Q: The target is endoribonuclease HigB, and the binder is a nanobody, a single antibody domain that makes contact mainly through three loops, CDR1 to CDR3.
Target, possibly one domain of the protein: MIESFRNKALKRYWTKGDEKGLRADWRLRIKIILDAIEVAHSPEELDIIGFGFHALTGDKNGRYAITVSRNWRITFGWHNSDAIDLDLEDYHGK
Starting nanobody: QVQLQESGGGLVQPGGSLRLSCAASGTTISNRILGWYRQAPGKERELVASIVPLDFTGYAESVEGRFTISRDNVKNTLYLQMNSLKPEDTAMYYCRDQRSNSWGQGTQVTVSS

Predicted starting complex, target first:
Amino acid sequence: MIESFRNKALKRYWTKGDEKGLRADWRLRIKIILDAIEVAHSPEELDIIGFGFHALTGDKNGRYAITVSRNWRITFGWHNSDAIDLDLEDYHGK
Amino acid sequence: QVQLQESGGGLVQPGGSLRLSCAASGTTISNRILGWYRQAPGKERELVASIVPLDFTGYAESVEGRFTISRDNVKNTLYLQMNSLKPEDTAMYYCRDQRSNSWGQGTQVTVSS
């Protein structure tokens, strides 16, 4: 289950259905990703074709990323069966 | 306990079609992350198709355009429609529920003339 957010636009969308803070051409993709995260009990369940799922390293160890667009990712941590601290980050391909 | 049972495999000529079924019990498959995998002799099991909530689907490059994953939430069954089959598609095919890490027993698909 999704427990917490770093990104306010994702939080408003998820908790209130308010998608105004999300870019219009990403809204369906973000909805698909969040619905999958909500039903997952472990991050490994999200390692599926088309998500670009991977674990982050270094100072972001324990976090994961799923692709929204070429340069943008939903990132999140994991605790027990819950996704925590969801964020929307500009990855820049680096 | 989640149980999965594959069926619909068989012997088919190149260019033929098969539809695999995966009947689930012990859970409903709605809002689940599900996949079809295959394993040829001497090879590792590989993911060929996946489906997530809102029926977003993904396919391995080797099967894209030829295979279609779908589910029927009323019948609690996952499907794999396989068209334009090639000898390299010969394998044991398994369905998997990502949450429980449950696998079926598999169904053999053999493509040869």
Where does the nanobody sit?

A: On a patch with two helical stretches, one running from Leu28 to Val39 and one around Glu45, plus the loop from Asp47 to Phe51. The patch is greasy at Ile32, Val39, Ile48, Ile49 and Phe51, and charged at Lys31, Asp35 and Glu45. On the binder, numbered sequentially along the chain, Ile33 in CDR1 touches Glu45. In CDR2, Val52 meets Ile48, Pro53 covers Asp35, Ala36 and Val39, and Phe56 reaches Ile32 and Phe51. In CDR3, the Arg99 side chain hydrogen-bonds to the backbone of Val39. All of this, contacts and effects alike, is computed by a structural model: likely, but not verified by any measurement.

Q: Take the starting design as the template. Does a mutant with lysine in place of Leu54 and valine in place of Tyr59, both in CDR2, sacrifice binding strength?

A: No, predicted strength improves, and both mutations enter the template. Leu54 rests on the target's Lys31 and Ile32; Lys54 instead forms a salt bridge with Asp35. Residue 59 only grazes Ile49 before and after. The new charge pairing is a plausible reason, though the two mutations are not separated.

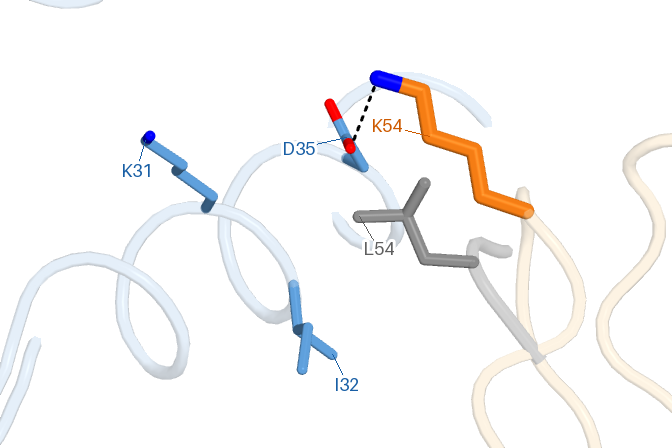
Close-up of lysine in place of Leu54, with the old side chain gray, the new one orange, and target residues Lys31, Ile32 and Asp35 blue. In every panel, a dashed line is a polar contact in that particular model; only those that persist from model to model count as bonds in the text.

Q: Explain briefly how leucine in place of Ile33 (CDR1) together with proline in place of Arg99 (CDR3) changes binding.

A: It is predicted to erode binding severely, so the template stays. In the template, Ile33 touches Val39, Glu45 and Ile48, while Arg99 hydrogen-bonds to the backbone of Val39 and lies against His41 and Glu45. The model cannot confidently place the mutant on the target. Proline has neither arginine's charge nor its hydrogen-bonding side chain, which may explain much of the loss, but the pair is tested only together.

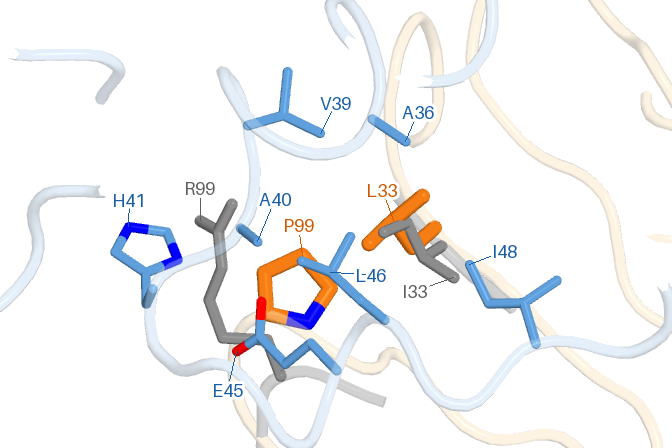
Close-up of leucine in place of Ile33 and proline in place of Arg99, near target residues Val39, His41, Glu45 and Ile48.

Q: Compare the template with a mutant carrying histidine in place of Ile33 and phenylalanine in place of Val52 (CDR2). Which binds more tightly?

A: The template, by a wide predicted margin, and it is kept. Ile33 has its greasy contacts with Val39 and Ile48, and Val52 lightly touches Ile32 and Ile48. With both replaced, no trustworthy placement remains. Histidine is more polar and phenylalanine bulkier, so either could disturb this spot; the result doesn't say which does.

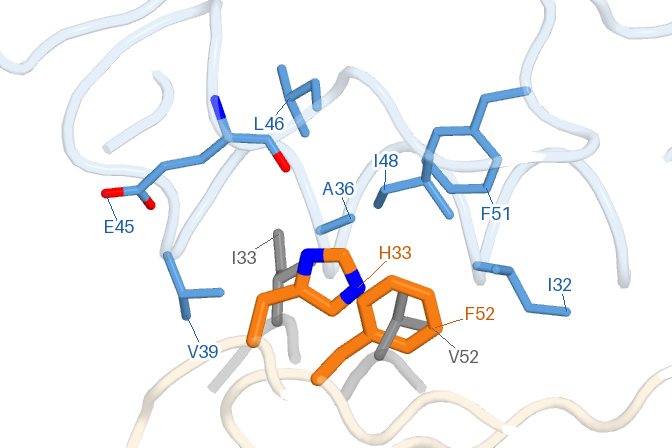
Close-up of histidine in place of Ile33 and phenylalanine in place of Val52, near target residues Ile32, Val39, Glu45 and Ile48.

Q: Do asparagine in place of Ile33 and asparagine in place of Ser50 (CDR2) tend to improve or spoil binding?

A: They tend to improve it, according to the prediction, and both join the template. Ile33 gives up its contacts with Val39, Glu45 and Ile48, but the Asn33 side chain hydrogen-bonds to the backbone of Ala36. Asn50 keeps the hydrogen bond that Ser50 makes to the backbone of Ile49, and also lies against Ile48 and Ile49. Polar side chains that can satisfy exposed backbone are a likely reason, with the credit shared between them.

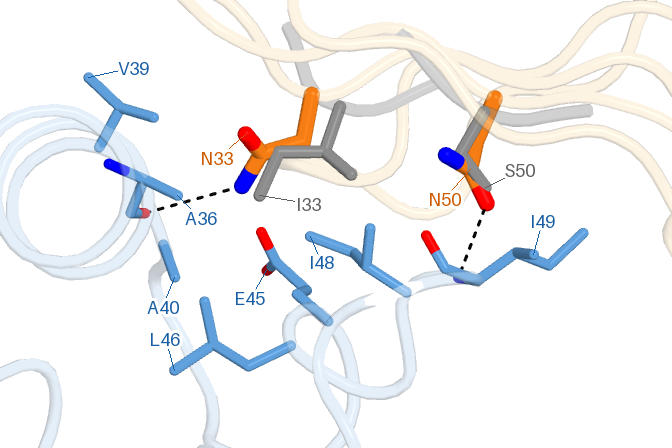
Close-up of asparagine in place of Ile33 and asparagine in place of Ser50, near target residues Ala36, Ile48 and Ile49.

Q: Does phenylalanine in place of Asn33, on its own, leave the target bound more firmly than the template does?

A: No, less firmly, by the model's estimate, so Asn33 stays. Phe33 covers more surface, touching Ala36, Val39, Ala40, Glu45 and Leu46, and Arg99 gains a salt bridge with Glu45. But the hydrogen bond to Ala36 is gone, and so is Lys54's salt bridge with Asp35. Those polar losses probably outweigh the added greasy contact.

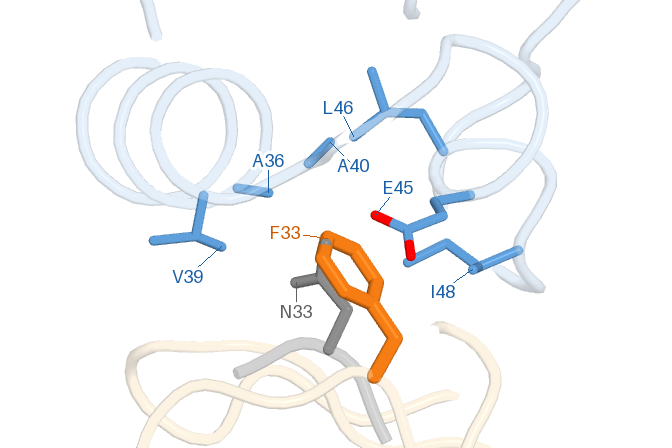
Close-up of phenylalanine in place of Asn33, near target residues Ala36, Val39, Ala40, Glu45 and Leu46.

Q: Does phenylalanine in place of Asn33 sacrifice binding strength when alanine also replaces Gln98 (CDR3)?

A: Yes, some predicted strength is sacrificed, and the template is unchanged. Phe33 again spreads over Ala36, Val39 and Glu45 without the hydrogen bond, while Ala98 hardly reaches Glu45, which Gln98 had covered. Lys54 also ends up near the like-charged Lys31. Since Phe33 alone already lowers the prediction, the effect of Ala98 remains unclear.

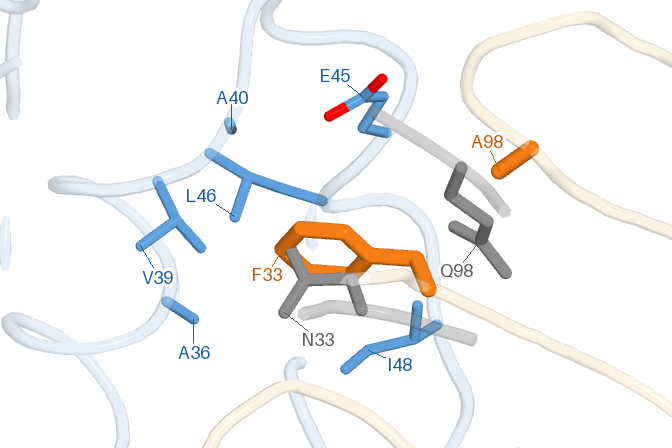
Close-up of phenylalanine in place of Asn33 and alanine in place of Gln98, near target residues Ala36, Val39, Glu45 and Leu46.

Q: Explain briefly what leucine in place of Asn33 plus tyrosine in place of Phe56 (CDR2) does to binding.

A: It is expected to weaken binding, so neither mutation is carried forward. Leu33 touches Glu45 but loses the hydrogen bond to Ala36. Phe56 rests on Ile32, Gly50 and Phe51; Tyr56 shifts to Leu28 and Ile32. Val52 also loses Ile48. Exchanging a backbone hydrogen bond for a greasy side chain beside a charged glutamate looks unfavorable, though Tyr56 may contribute.

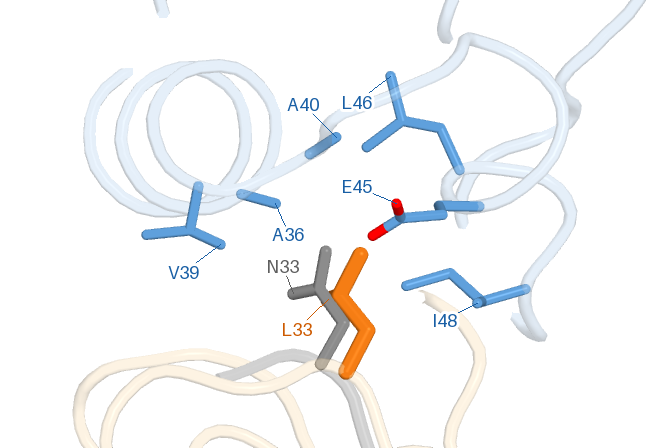
Close-up of leucine in place of Asn33, near target residues Ala36, Val39, Glu45 and Ile48.

Q: Compare the template with a mutant that has phenylalanine in place of Gly58 (CDR2). Which binds more tightly?

A: The mutant, with a large predicted gain, and Phe58 enters the template. Gly58 has no side chain and only brushes Ile49. Phe58 lies across Ile32, Ile48, Ile49 and Phe51, and Phe56 moves from Phe51 to Leu28. A large aromatic ring filling a greasy patch is the likely reason, and here a single mutation accounts for the whole change.

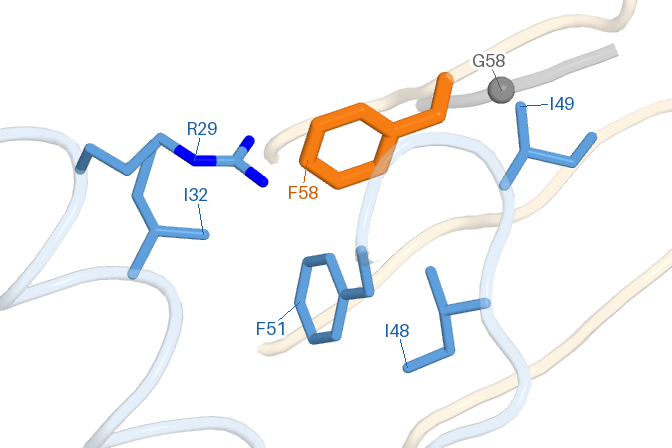
Close-up of phenylalanine in place of Gly58, near target residues Ile32, Ile48, Ile49 and Phe51.

Q: Do aspartate in place of Asn33 and leucine in place of Phe58 tend to improve or spoil binding?

A: They tend to spoil it, and badly, in the model's view; the template stands. Asn33 holds the backbone of Ala36 and Phe58 covers the greasy patch, but the mutant has no reliable placement. Asp33 brings a negative charge to a region that already holds Asp35 and Glu45, and Leu58 lacks the aromatic ring. Either could be responsible.

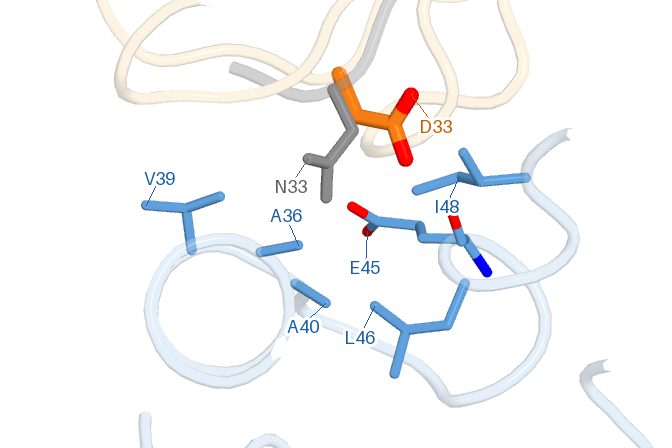
Close-up of aspartate in place of Asn33, laid onto the earlier design's pose, near target residues Ala36, Val39, Glu45 and Ile48.

Q: Does a mutant with serine in place of Pro53 and isoleucine in place of Phe56 hold the target more firmly than the template?

A: No, far less firmly, according to the prediction, and the template is retained. Ser53 still meets Asp35 and Val39 but loses Ala36; Ile56 keeps Ile32 but loses Leu28. Both replacements offer less greasy surface, which fits the direction of the change. The lost contacts are few for so large a drop, so they explain it only in part.

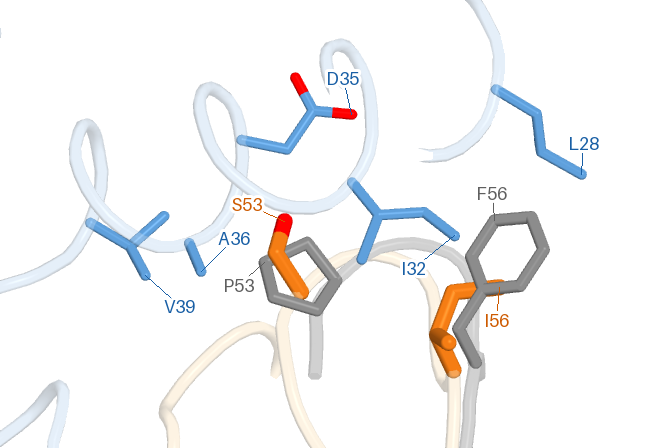
Close-up of serine in place of Pro53 and isoleucine in place of Phe56, near target residues Leu28, Ile32, Asp35, Ala36 and Val39.

Q: Does leucine in place of Asn33 with glutamate in place of Lys54 sacrifice binding strength?

A: No, predicted strength is about the same, and with no gain the template stays. Leu33 loses the hydrogen bond but touches Ala36, Val39 and Glu45. Glu54 gives up the salt bridge with Asp35, now an unfavorable like-charged neighbor, and makes one with Lys31. One charge pairing probably stands in for the other.

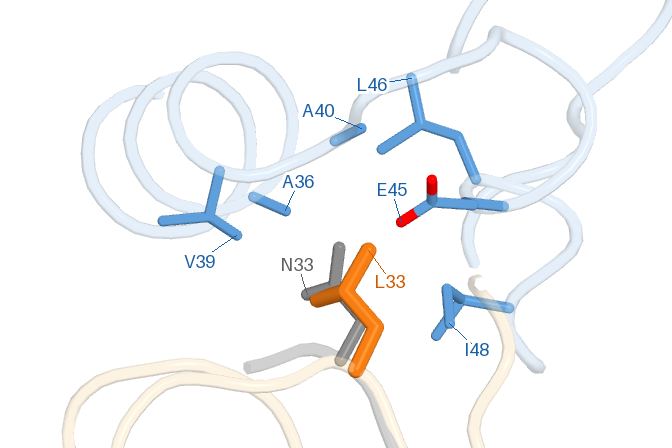
Close-up of leucine in place of Asn33, near target residues Ala36, Val39, Glu45 and Ile48.

Q: Explain briefly how tryptophan in place of Phe58 and phenylalanine in place of Val59 change binding.

A: They are predicted to erode it drastically, so Phe58 and Val59 remain. Phe58 already spans Ile32, Ile48, Ile49 and Phe51, while Val59 barely meets Ile49. The mutant has no dependable placement, so its contacts cannot explain the result. Too much bulk from two enlarged side chains is one possibility.

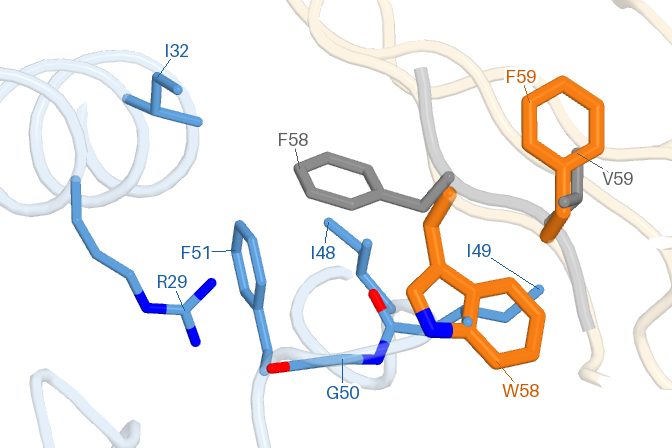
Close-up of tryptophan in place of Phe58 and phenylalanine in place of Val59, laid onto the earlier design's pose, near target residues Ile32, Ile48, Ile49 and Phe51.

Q: Compare the template with a mutant carrying aspartate in place of Asn50 and methionine in place of Phe58. Which binds more tightly?

A: The template, by the model's reckoning, and it carries on. Asp50 still hydrogen-bonds to the backbone of Ile49 and touches Ile48. Met58, however, keeps only Ile49 of the four residues Phe58 covers. The lost aromatic contact is the likelier cause, although Asp50's added charge cannot be ruled out.

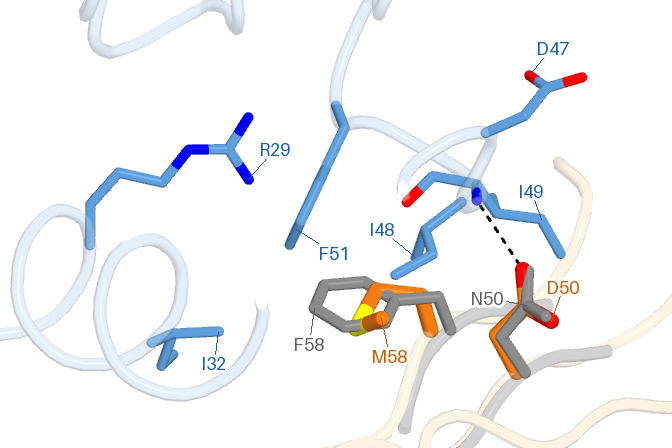
Close-up of methionine in place of Phe58 and aspartate in place of Asn50, near target residues Ile32, Ile48, Ile49 and Phe51.

Q: Do alanine in place of Phe56 and lysine in place of Gln98 tend to improve or spoil binding?

A: They seem to do neither; the prediction is roughly level, and the template is kept. Ala56 still touches Ile32 but loses Leu28. Lys98 leaves Glu45 and forms a salt bridge with Asp47. That new charge pairing may offset the smaller side chain at 56.

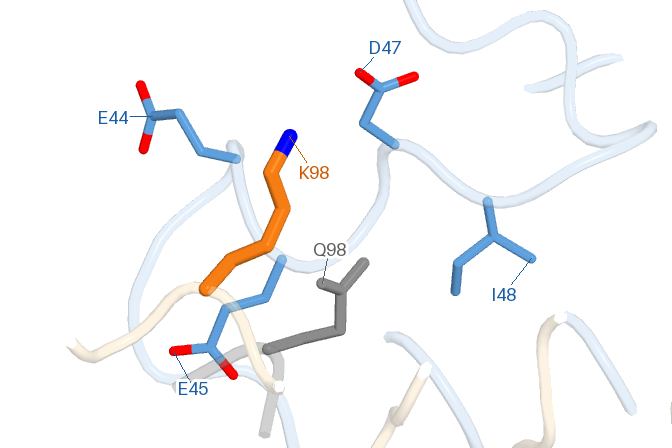
Close-up of lysine in place of Gln98, near target residues Glu45, Asp47 and Ile48.

Q: Does tyrosine in place of Asn50, combined with alanine in place of Phe56, leave the target bound more firmly?

A: No, much less firmly, the model predicts, and the template stays. Asn50 touches Ile48 and hydrogen-bonds to the backbone of Ile49; in the mutant no binding arrangement is credible. Ala56 is tolerated alongside Lys98, so the bulkier Tyr50 is the stronger suspect, though Lys98 may have been compensating there.

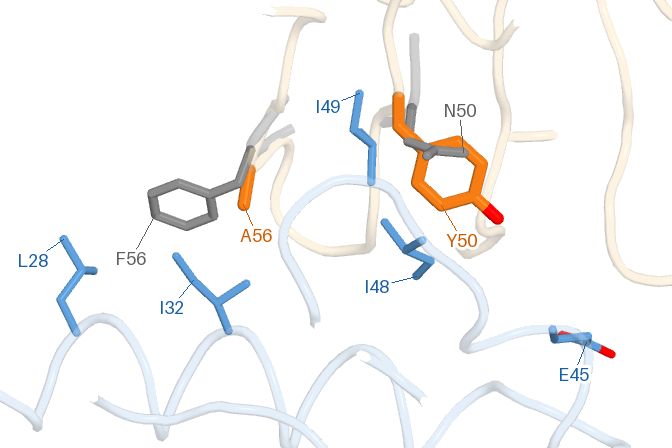
Close-up of tyrosine in place of Asn50 and alanine in place of Phe56, near target residues Leu28, Ile32, Ile48 and Ile49.

Q: Does threonine in place of Val52, by itself, sacrifice binding strength?

A: Yes, a great deal of predicted strength is sacrificed, and Val52 stays. Valine lies against Ile48, and the threonine mutant has no confident placement. The two side chains are close in size, so threonine's polarity in a greasy spot is the likely problem. The size of the collapse is still surprising for one modest contact.

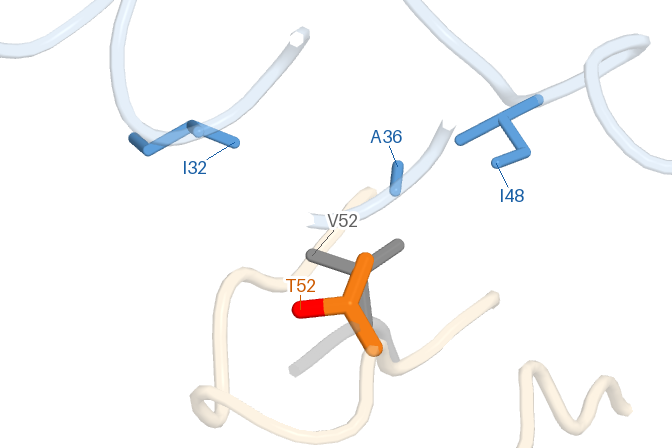
Close-up of threonine in place of Val52, laid onto the earlier design's pose, near target residues Ile32, Ala36 and Ile48.

Q: Which design stands at the end?

A: The template with Asn33, Asn50, Lys54, Phe58 and Val59, predicted to bind far better than the starting nanobody.
Final nanobody: QVQLQESGGGLVQPGGSLRLSCAASGTTISNRNLGWYRQAPGKERELVANIVPKDFTFVAESVEGRFTISRDNVKNTLYLQMNSLKPEDTAMYYCRDQRSNSWGQGTQVTVSS

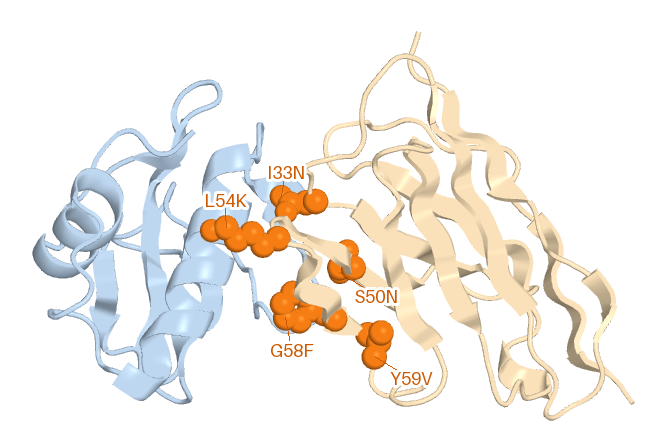
The whole final complex, with the target pale blue, the binder pale orange, and the side chains that differ from the start shown as orange spheres.

Q: What, then, does this target want from a binder?

A: The predictions favor a greasy CDR2 surface framed by a few well-placed polar contacts. Position 58 wants phenylalanine, over Ile32, Ile48, Ile49 and Phe51; leucine, methionine and tryptophan all fare worse there, though always alongside a second mutation. Position 52 wants a small greasy side chain against Ile48: threonine alone is costly, and phenylalanine fails in company with His33. Pro53 is best kept on Asp35, Ala36 and Val39, with the caution that serine is tried only together with Ile56.

Asparagine suits position 50, beside Ile48 and the backbone of Ile49, and bulky tyrosine there looks risky. Asparagine also suits position 33, where it holds the backbone of Ala36. Phenylalanine is worse there, while leucine is level in one pairing and worse in another. Position 54 wants a charge with a partner: lysine for Asp35, or perhaps glutamate for Lys31.

Arg99 appears worth keeping for Val39, His41 and Glu45, although its only replacement, proline, comes with a second change. Positions 56 and 98 look more flexible, since Ala56 with Lys98 holds level. What to avoid is polarity at 52, lost aromatic cover at 58, and extra negative charge at 33, the last two being less certain because those mutations are never tested alone.